The target was the ANTAR domain protein from Actinomycetes.

Target sequence: MDENRRLREENHQLKEGMQTRARIDRAMGMVVVLGGVTPDHAWDLLREVSMNTHTKLRIVAEALVAWPAGGALPDDVGHALGIALAAHTSAR

Starting minibinder sequence: MTKEELLKFLKEQLEKVKKGEKTNKYTFEDLSKIMDKSIELLREYVKNSKNAEEILKIIDRAKKIWYEEGKKGNPYEHAKFLLSFFIGIAEVA

This is the structural model for those sequences.
């Protein structure tokens, strides 16, 4: 009884972690496409946006993935992303 | 092709790339065949979606970026993130 509940709870936590990673990976792909940047650079851009907007990276990633299908992109996230992309493109 | 069939195909391609990376099995040309087929099927699926025009522009840009930047550094990493992006598009389109 308790062991089965513990295993289901542990499985749920592992699944949540894999889903968060998958969403971040998708957002990475979007930044690679938008900026024409390497994956390492895309990671730095995502972290920069997260830090500058005080928004958890998971939330930034989810917003970016939903955006092309009409999802809302918070104005501060969109603004920070635009600045970050312009700055990194110029430094190339 | 249904959403579920497209997602299964794309996830299979992602796994194929991950496995091929471990043994350095694929050339850029091999990876490009995976990208081209994935893009073809994704475009066909999204053309009838609500935001088809905007989504198709992003997919077309992804193809351009693959051929311009995908060979730089580690092409397997580029392919994995682009396929992850395609999966995300398929899920929300």
């Amino acid at each position: 009884m308790d062991e089965n509940r513990r295993l289901r709870e542990e499985n749920h936590q592992l699944k949540e972690g894999m889903q968060t990673r998958a969403r971040i990976d998708r957002a990475m792909g979007m930044v690679v496409v938008l900026g024409g940047v390497t994956p390492d650079h895309a990671w730095d851009l995502l972290r920069e946006v997260s830090m500058n907007t005080h928004t958890k990276l998971r939330i930034v990633a989810e917003a970016l993935v939903a955006w092309p299908a009409g999802g809302a992109l918070p104005d501060d996230v969109g603004h920070a992303l635009g600045i970050a992309l312009a700055a990194h493109t110029s430094a190339r | 092709m249904t959403k579920e069939e497209l997602l299964k195909f794309l996830k299979e391609q992602l796994e194929k790339v991950k496995k091929g990376e471990k043994t350095n099995k694929y050339t850029f040309e091999d990876l490009s065949k995976i990208m081209d087929k994935s893009i073809e099927l994704l475009r066909e699926y999204v053309k009838n979606s609500k935001n088809a025009e905007e989504i198709l522009k992003i997919i077309d840009r992804a193809k351009k970026i693959w051929y311009e930047e995908g060979k730089k550094g580690n092409p397997y990493e580029h392919a994995k993130f682009l396929l992850s992006f395609f999966i995300g598009i398929a899920e929300v389109a």

All structures and binding effects described here came from computational prediction, and none was measured.

Round 1 introduced S84D into the binder's helix 4, and the variant came out far behind the starting design in the prediction. S84 had rested against target residues D25 and R26, whereas the aspartate variant could not be placed reliably on the target. A negative charge beside D25 may have been unfavorable, even with the positive R26 nearby. The starting design remained the template, the best design so far and the base for the next mutation.

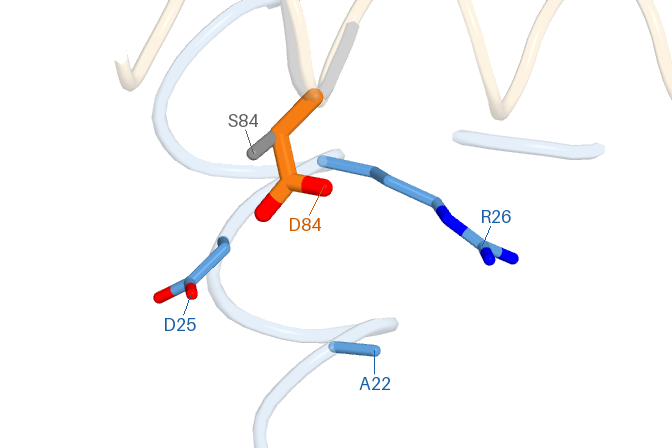
S84D is overlaid on the template's pose near target A22, D25 and R26, with the old side chain gray, the new one orange and target residues blue. Here and below, any dashes link polar atoms that lie close in one sampled model; some don't hold up in repeat predictions, and the text doesn't count them.

Round 2 tried R61Y in helix 3, which gave a poorer predicted binder. The arginine had lain against target V33 and hydrogen-bonded to the backbone of V33 and L34. Tyrosine touched both residues but made neither bond, and the binder adopted a different pose. Arginine can donate several hydrogen bonds from the end of a flexible chain, an arrangement that a rigid ring probably could not imitate. R61 was kept.

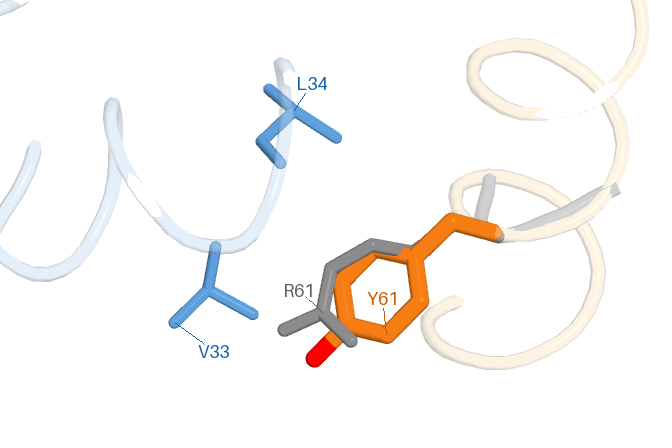
R61Y appears beside target V33 and L34, with the old binder laid onto the new pose.

In round 3, F85L in helix 4 came out ahead in the prediction. Phenylalanine had covered target G29, M30 and V33, and leucine retained G29 and M30. Elsewhere, binder I58 gained contact with target M30 and binder N51 with target A69, while binder I89 lost target P68. A smaller side chain that was still hydrophobic may have let the neighboring residues settle more comfortably against this target helix. The F85L design became the template.

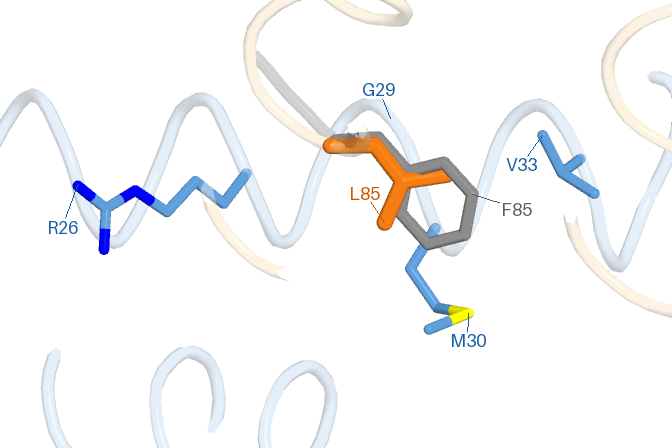
F85L is shown with target R26, G29, M30 and V33.

Round 4 combined G88K+E91Y in helix 4, and the result was expected to be a far weaker binder. G88 had only grazed target R26 and V65, while E91 had formed a salt bridge with R26. No dependable pose emerged for the variant. The pair removed the arginine's negative partner and put a long, positive side chain near it, so either mutation could have been responsible. Neither was retained.

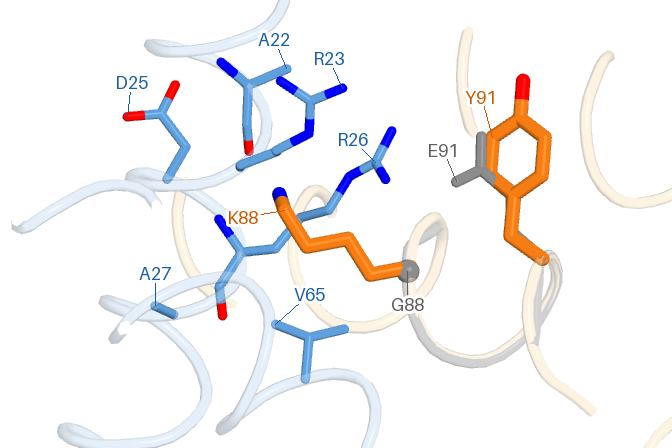
G88K+E91Y is overlaid on the template's pose near target residues including D25, R26 and V65.

Round 5 made T2S, and predicted binding was essentially unchanged. This position sat in a loop at the binder's N terminus, where neither threonine nor serine made lasting contact with the target. Exchanging similar polar residues outside the interface would be expected to matter little. The template kept T2.

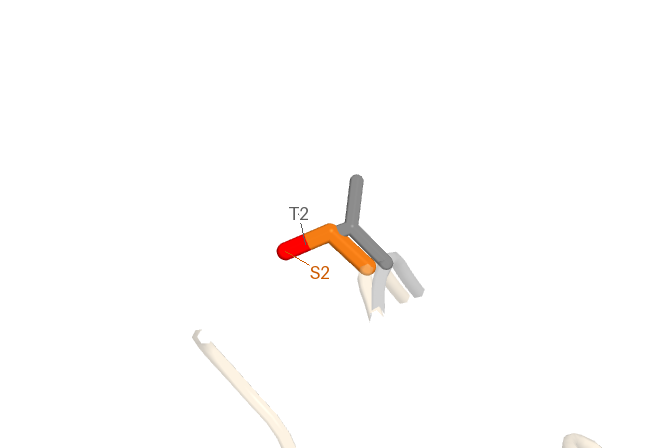
T2S is shown with no target residue close enough to be drawn.

Round 6 tested I65L in helix 3, producing a poorer predicted binder. Isoleucine had brushed target V32, V33 and G36, and leucine sat more firmly against the two valines. Closer hydrophobic contact usually looks attractive, so the contacts did not explain this loss. I65 stayed in the template.

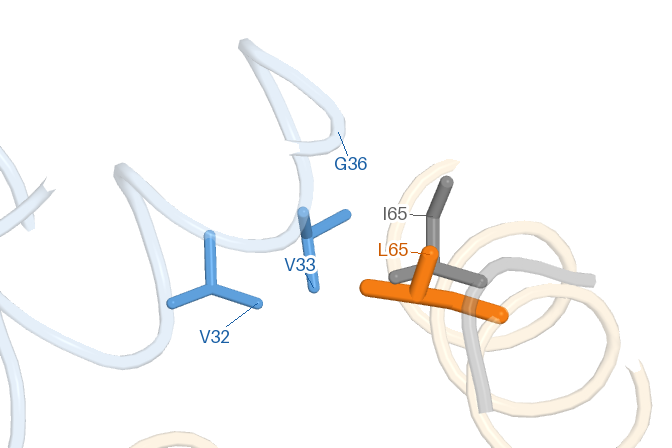
I65L is shown with target V32, V33 and G36.

With F81M in helix 4, round 7 came out behind in the prediction. Methionine met the same target residues as phenylalanine, D25, M28 and P39, and binder E77 gained a contact with P39 as well. Since no partner was lost, the difference may have lain in shape, with a broad, rigid ring covering this patch better than a slender, flexible chain. The mutation was dropped.

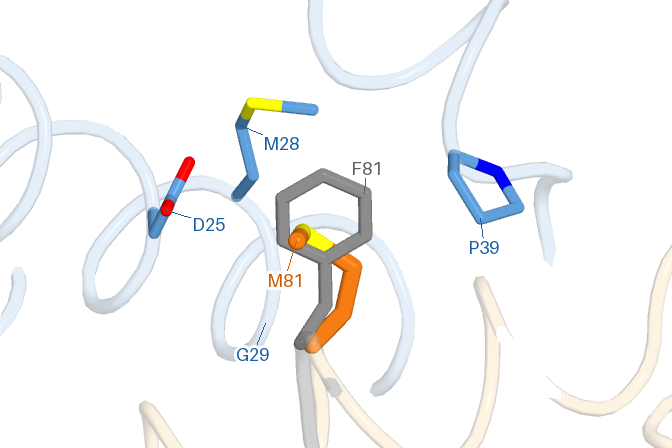
F81M is shown with target D25, M28, G29 and P39.

Round 8 brought together T2S+E69D+G70A+L85K, and this variant was a far poorer predicted binder. It had no reliable placement on the target. In the template, T2 and the helix 3 residue G70 had lacked regular target partners, and E69 had only skimmed target G36. L85, however, had sat directly on target G29 and M30. Burying a charged lysine on that nonpolar surface was the likeliest cause, particularly as T2S alone had made little difference, but L85K was not isolated. The template was unchanged.

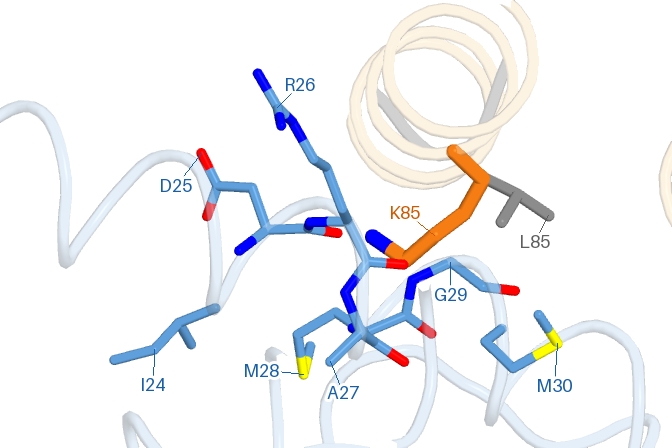
L85K is overlaid on the template's pose beside the target stretch from I24 to M30.

Round 9 paired R61V+H78M, and the design was expected to be a weaker binder. Valine touched target V33 and L34 but lacked the arginine's hydrogen bonds to their backbone. The pose changed, and position 78 in helix 4 moved from target P39 to target W67. As with R61Y, losing those bonds went along with a new pose, suggesting that they helped orient the binder, although H78M may also have contributed. Both mutations were discarded.

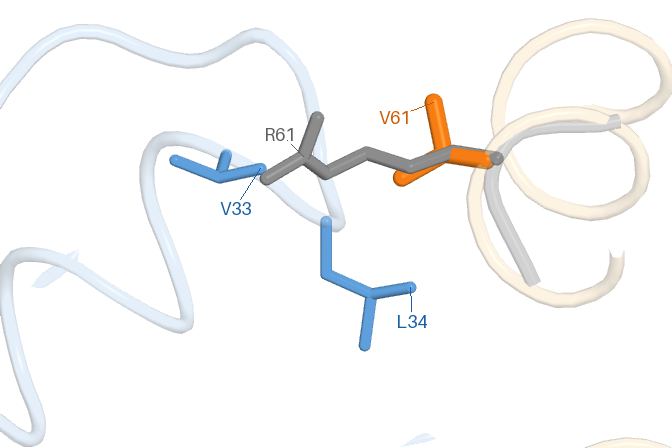
R61V appears with target V33 and L34, with the old binder laid onto the new pose.

In round 10, I58L+R61W+I65V+S84E came out far behind in the prediction. The variant's position on the target was uncertain, leaving only the old contacts to interpret. In helix 3, I58 had met target M30 and P68, R61 had bonded to the target backbone, and I65 had made glancing contacts around target V33. S84E again brought an acid toward target D25. Replacing R61 and making position 84 acidic had each been unfavorable before, but their shares here could not be separated. None of the four was kept.

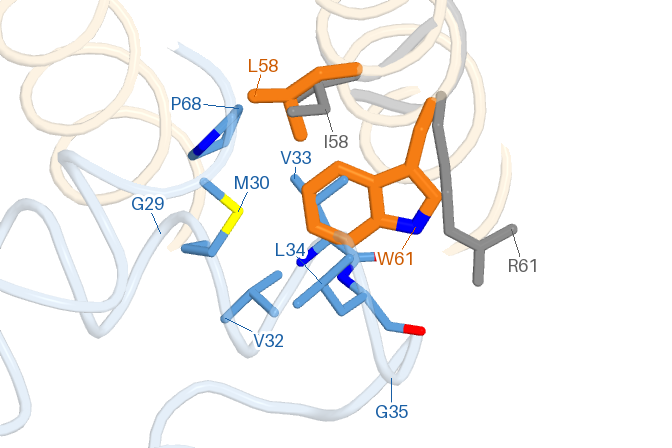
R61W+I58L is overlaid on the template's pose near target residues including M30, V33, L34 and P68.

Round 11 tried E69M in helix 3, which finished about level with the template in the prediction. Glutamate had scarcely reached target G36, whereas methionine lay against both G36 and V37 in that target loop. The added contact brought no evident benefit, perhaps because it was at the edge of the interface. E69 was retained.

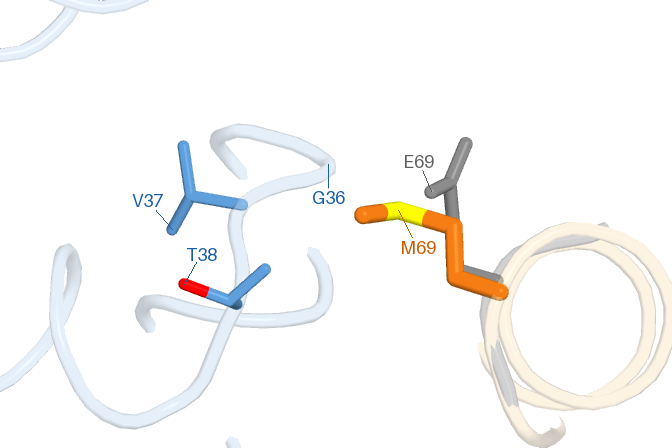
E69M is shown with target G36, V37 and T38.

Round 12 introduced H78I+E91Y in helix 4 and yielded a far poorer predicted binder. H78 had leaned on target P39, and E91 had paired with target R26. In the variant's different pose, I78 met target W67 and Y91 met target I83, so both original interactions were gone. Both designs containing E91Y had now fared badly, consistent with a role for the salt bridge, though each carried a second mutation. The template stayed as it was.

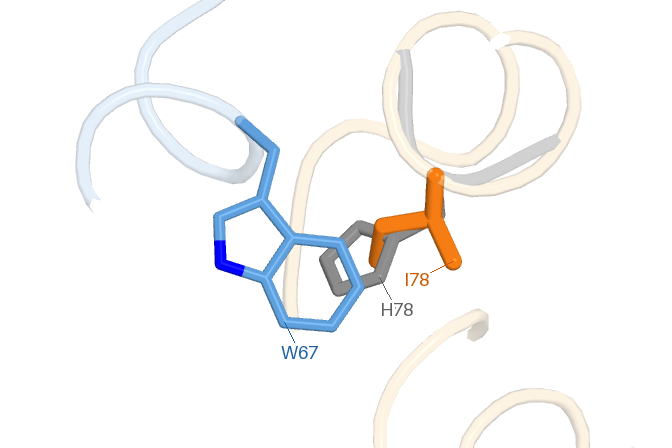
H78I appears beside target W67, with the old binder laid onto the new pose.

The round 13 variant, N51W+L85T, was expected to be a much weaker binder. In a binder loop, N51 had touched target A69 and hydrogen-bonded to its backbone, while L85 had covered target G29 and M30. No trustworthy pose was found after the change. Tryptophan may have been too bulky to take over the asparagine's role, and threonine is shorter, more polar and less suited to a helix than leucine. Either could have mattered, and neither was carried forward.

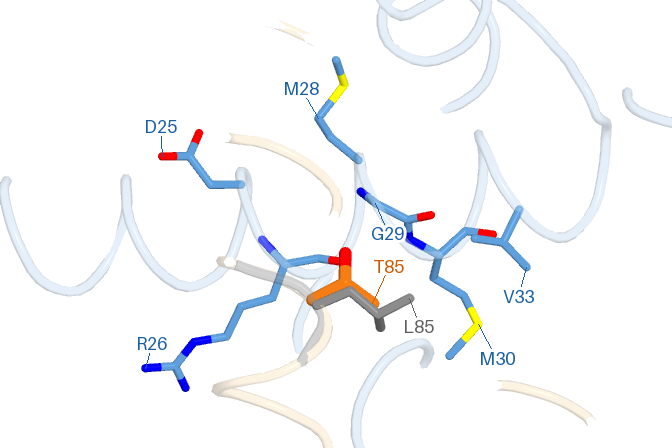
L85T is overlaid on the template's pose near target residues including G29, M30 and V33.

Round 14 reversed a charge in helix 3 with K57E, which came out behind in the prediction. Neither lysine nor glutamate had a consistent target partner. The pose nevertheless shifted, and binder N51 lost its packing against target A69, as did binder I58 against target M30. An indirect electrostatic effect was possible, but no contact at position 57 accounted for the shift. The template kept K57.

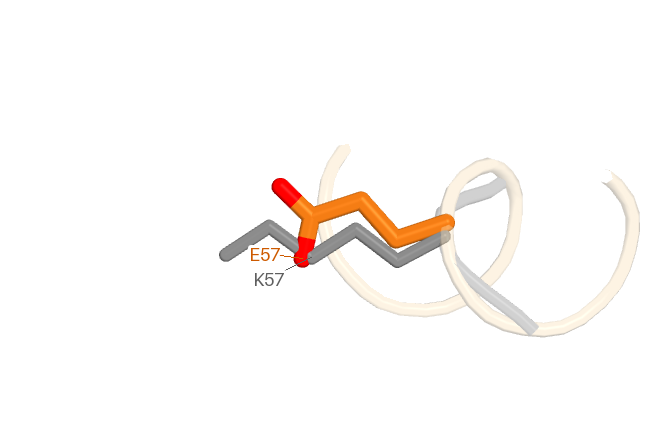
K57E is shown with the old binder laid onto the new pose and no target residue close enough to be drawn.

Round 15 placed G88P in helix 4, giving a far poorer predicted binder. Glycine had made light contact with target R26 and V65, and the proline variant had no well-defined bound position. Proline lacks the backbone NH that a helix uses for hydrogen bonding, so it may have distorted the segment carrying L85 and E91. Its ring may also have needed more room than the site offered. G88 remained.

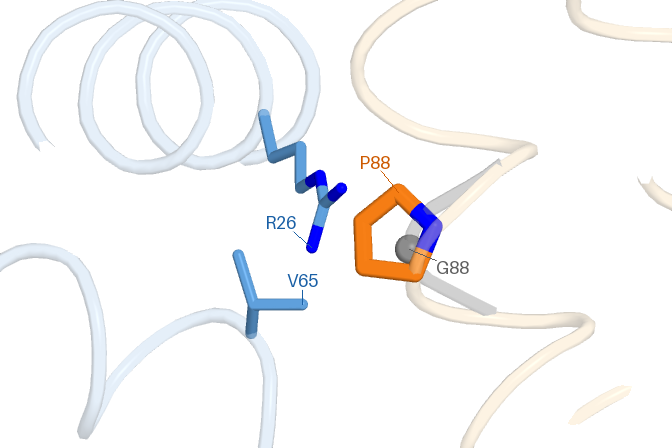
G88P is overlaid on the template's pose beside target R26 and V65.

Round 16 combined E54L+V92N, and the design was expected to be a stronger binder. In helix 3, E54 had hardly reached target P68, but leucine nestled against both W67 and P68. In helix 4, V92 had rested on target A69, while asparagine only brushed V65, A66 and A69. The hydrogen bond from binder N51 also moved from the backbone of target A69 to that of P68. Giving the tryptophan and proline rings a hydrophobic partner was a plausible source of the gain, although neither mutation was tested alone. Both entered the template, joining F85L.

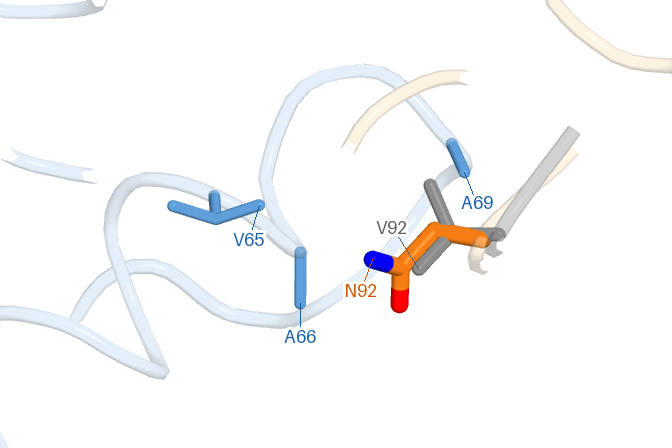
V92N is shown with target V65, A66 and A69.

In round 17, I55L+E77Q+H78Y+F81Y gave a better predicted binder than that new template. Position 55 in helix 3 stayed on target P68, and position 77 in helix 4 still only grazed target P39. Y78 kept the histidine's contact with P39 and added target V32, while Y81 preserved the contacts with target D25, M28 and P39. Binder R61 lost its hydrogen bond to target L34, and binder A62 lost contact with target V33. The longer reach of Y78, with a ring still present at position 81, may have outweighed these losses, but the gain belonged to the set as a whole. All four were carried into the template.

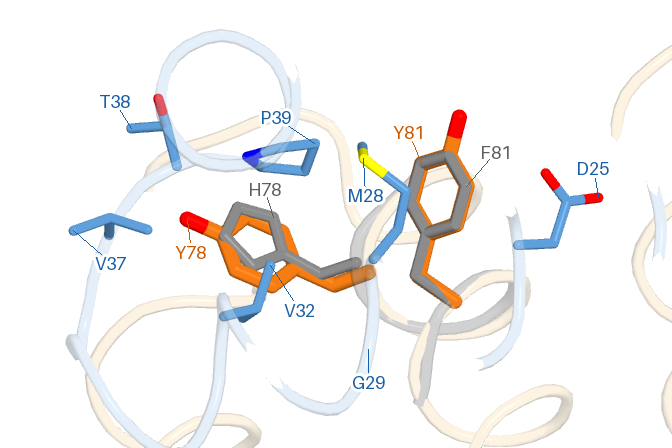
F81Y+H78Y is shown with target residues including D25, M28, V32 and P39.

Round 18 altered helix 4 with Y78S+Y81N+S84Y+N92L and came out far behind in the prediction. All four positions left their previous partners as the binder took a different pose. S78 hydrogen-bonded to the backbone of target G70, and N81 to that of target W67 and G71. Y84 bonded to target D75, and L92 lay against target I83, A86 and A87. Removing two rings from around target P39 while enlarging the small residue beside target D25 and R26 probably spoiled the original fit, and the new hydrogen bonds evidently did not compensate. The set was discarded.

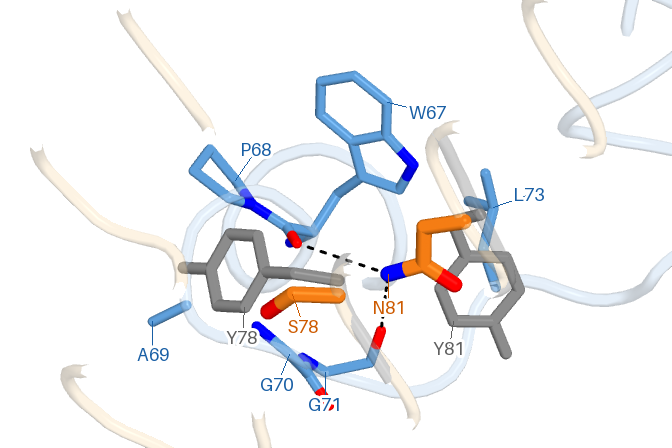
Y81N+Y78S appears near target residues including W67, G70 and G71, with the old binder laid onto the new pose.

Round 19 tested L85K+G88S in helix 4, and the variant was expected to be a far weaker binder. In this template, L85 had covered target G29, M30 and V33, with G88 just reaching target R26 and V65. The variant could not be positioned with confidence. This echoed round 8 and strengthened the inference that lysine did not suit the nonpolar patch, though even a serine at position 88 might have added crowding. Neither mutation was kept.

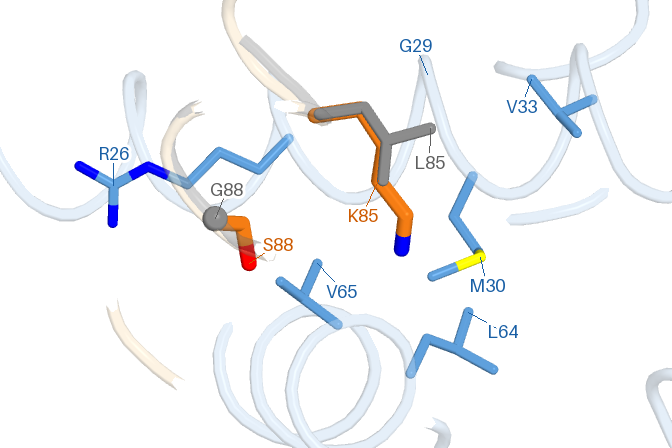
L85K+G88S is overlaid on the template's pose near target residues including R26, G29, M30, V33 and V65.

The best design overall was the template from round 17, carrying E54L+I55L+E77Q+H78Y+F81Y+F85L+V92N. It was a far better predicted binder than the starting design, and its interface was modelled with confidence.

Final sequence: MTKEELLKFLKEQLEKVKKGEKTNKYTFEDLSKIMDKSIELLREYVKNSKNAELLLKIIDRAKKIWYEEGKKGNPYQYAKYLLSLFIGIAENA

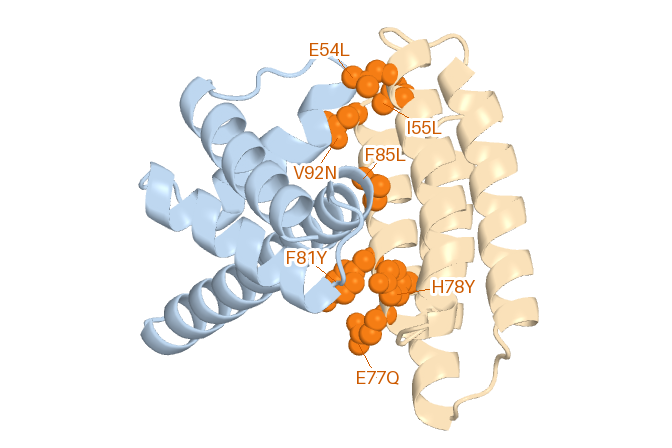
The whole final complex is shown with the target pale blue, the binder pale orange and the side chains that differ from the start as orange spheres.

Taken together, the predictions favored a binder whose helices 3 and 4 covered the target's largely nonpolar surface with well-fitted hydrophobic side chains. The clearest preference was for leucine at binder position 85, over target G29, M30 and V33, as this was the only gain traced to a single mutation. Around target P39, the favored design had aromatic rings at binder positions 78 and 81. Around target W67 and P68, it had the aliphatic binder residues L54, L55 and I58, while binder N92 lay on target A66. The new residues in these regions were supported only in combination.

The favored design also kept a few polar anchors: binder R61 hydrogen-bonded to the backbone of target V33, binder N51 did the same with target P68, and binder E91 formed a salt bridge with target R26. Near that arginine, the predictions favored leaving the binder's S84 and G88 small and uncharged. They argued against an acid at position 84, proline at 88, methionine in place of the ring at 81, leucine at 65, glutamate at 57 and the replacement of R61. Combined mutations also cautioned against a polar or charged residue at 85 and against giving up E91. Extra contact alone did not ensure better predicted binding, and every variant that moved the binder into a different pose came out behind.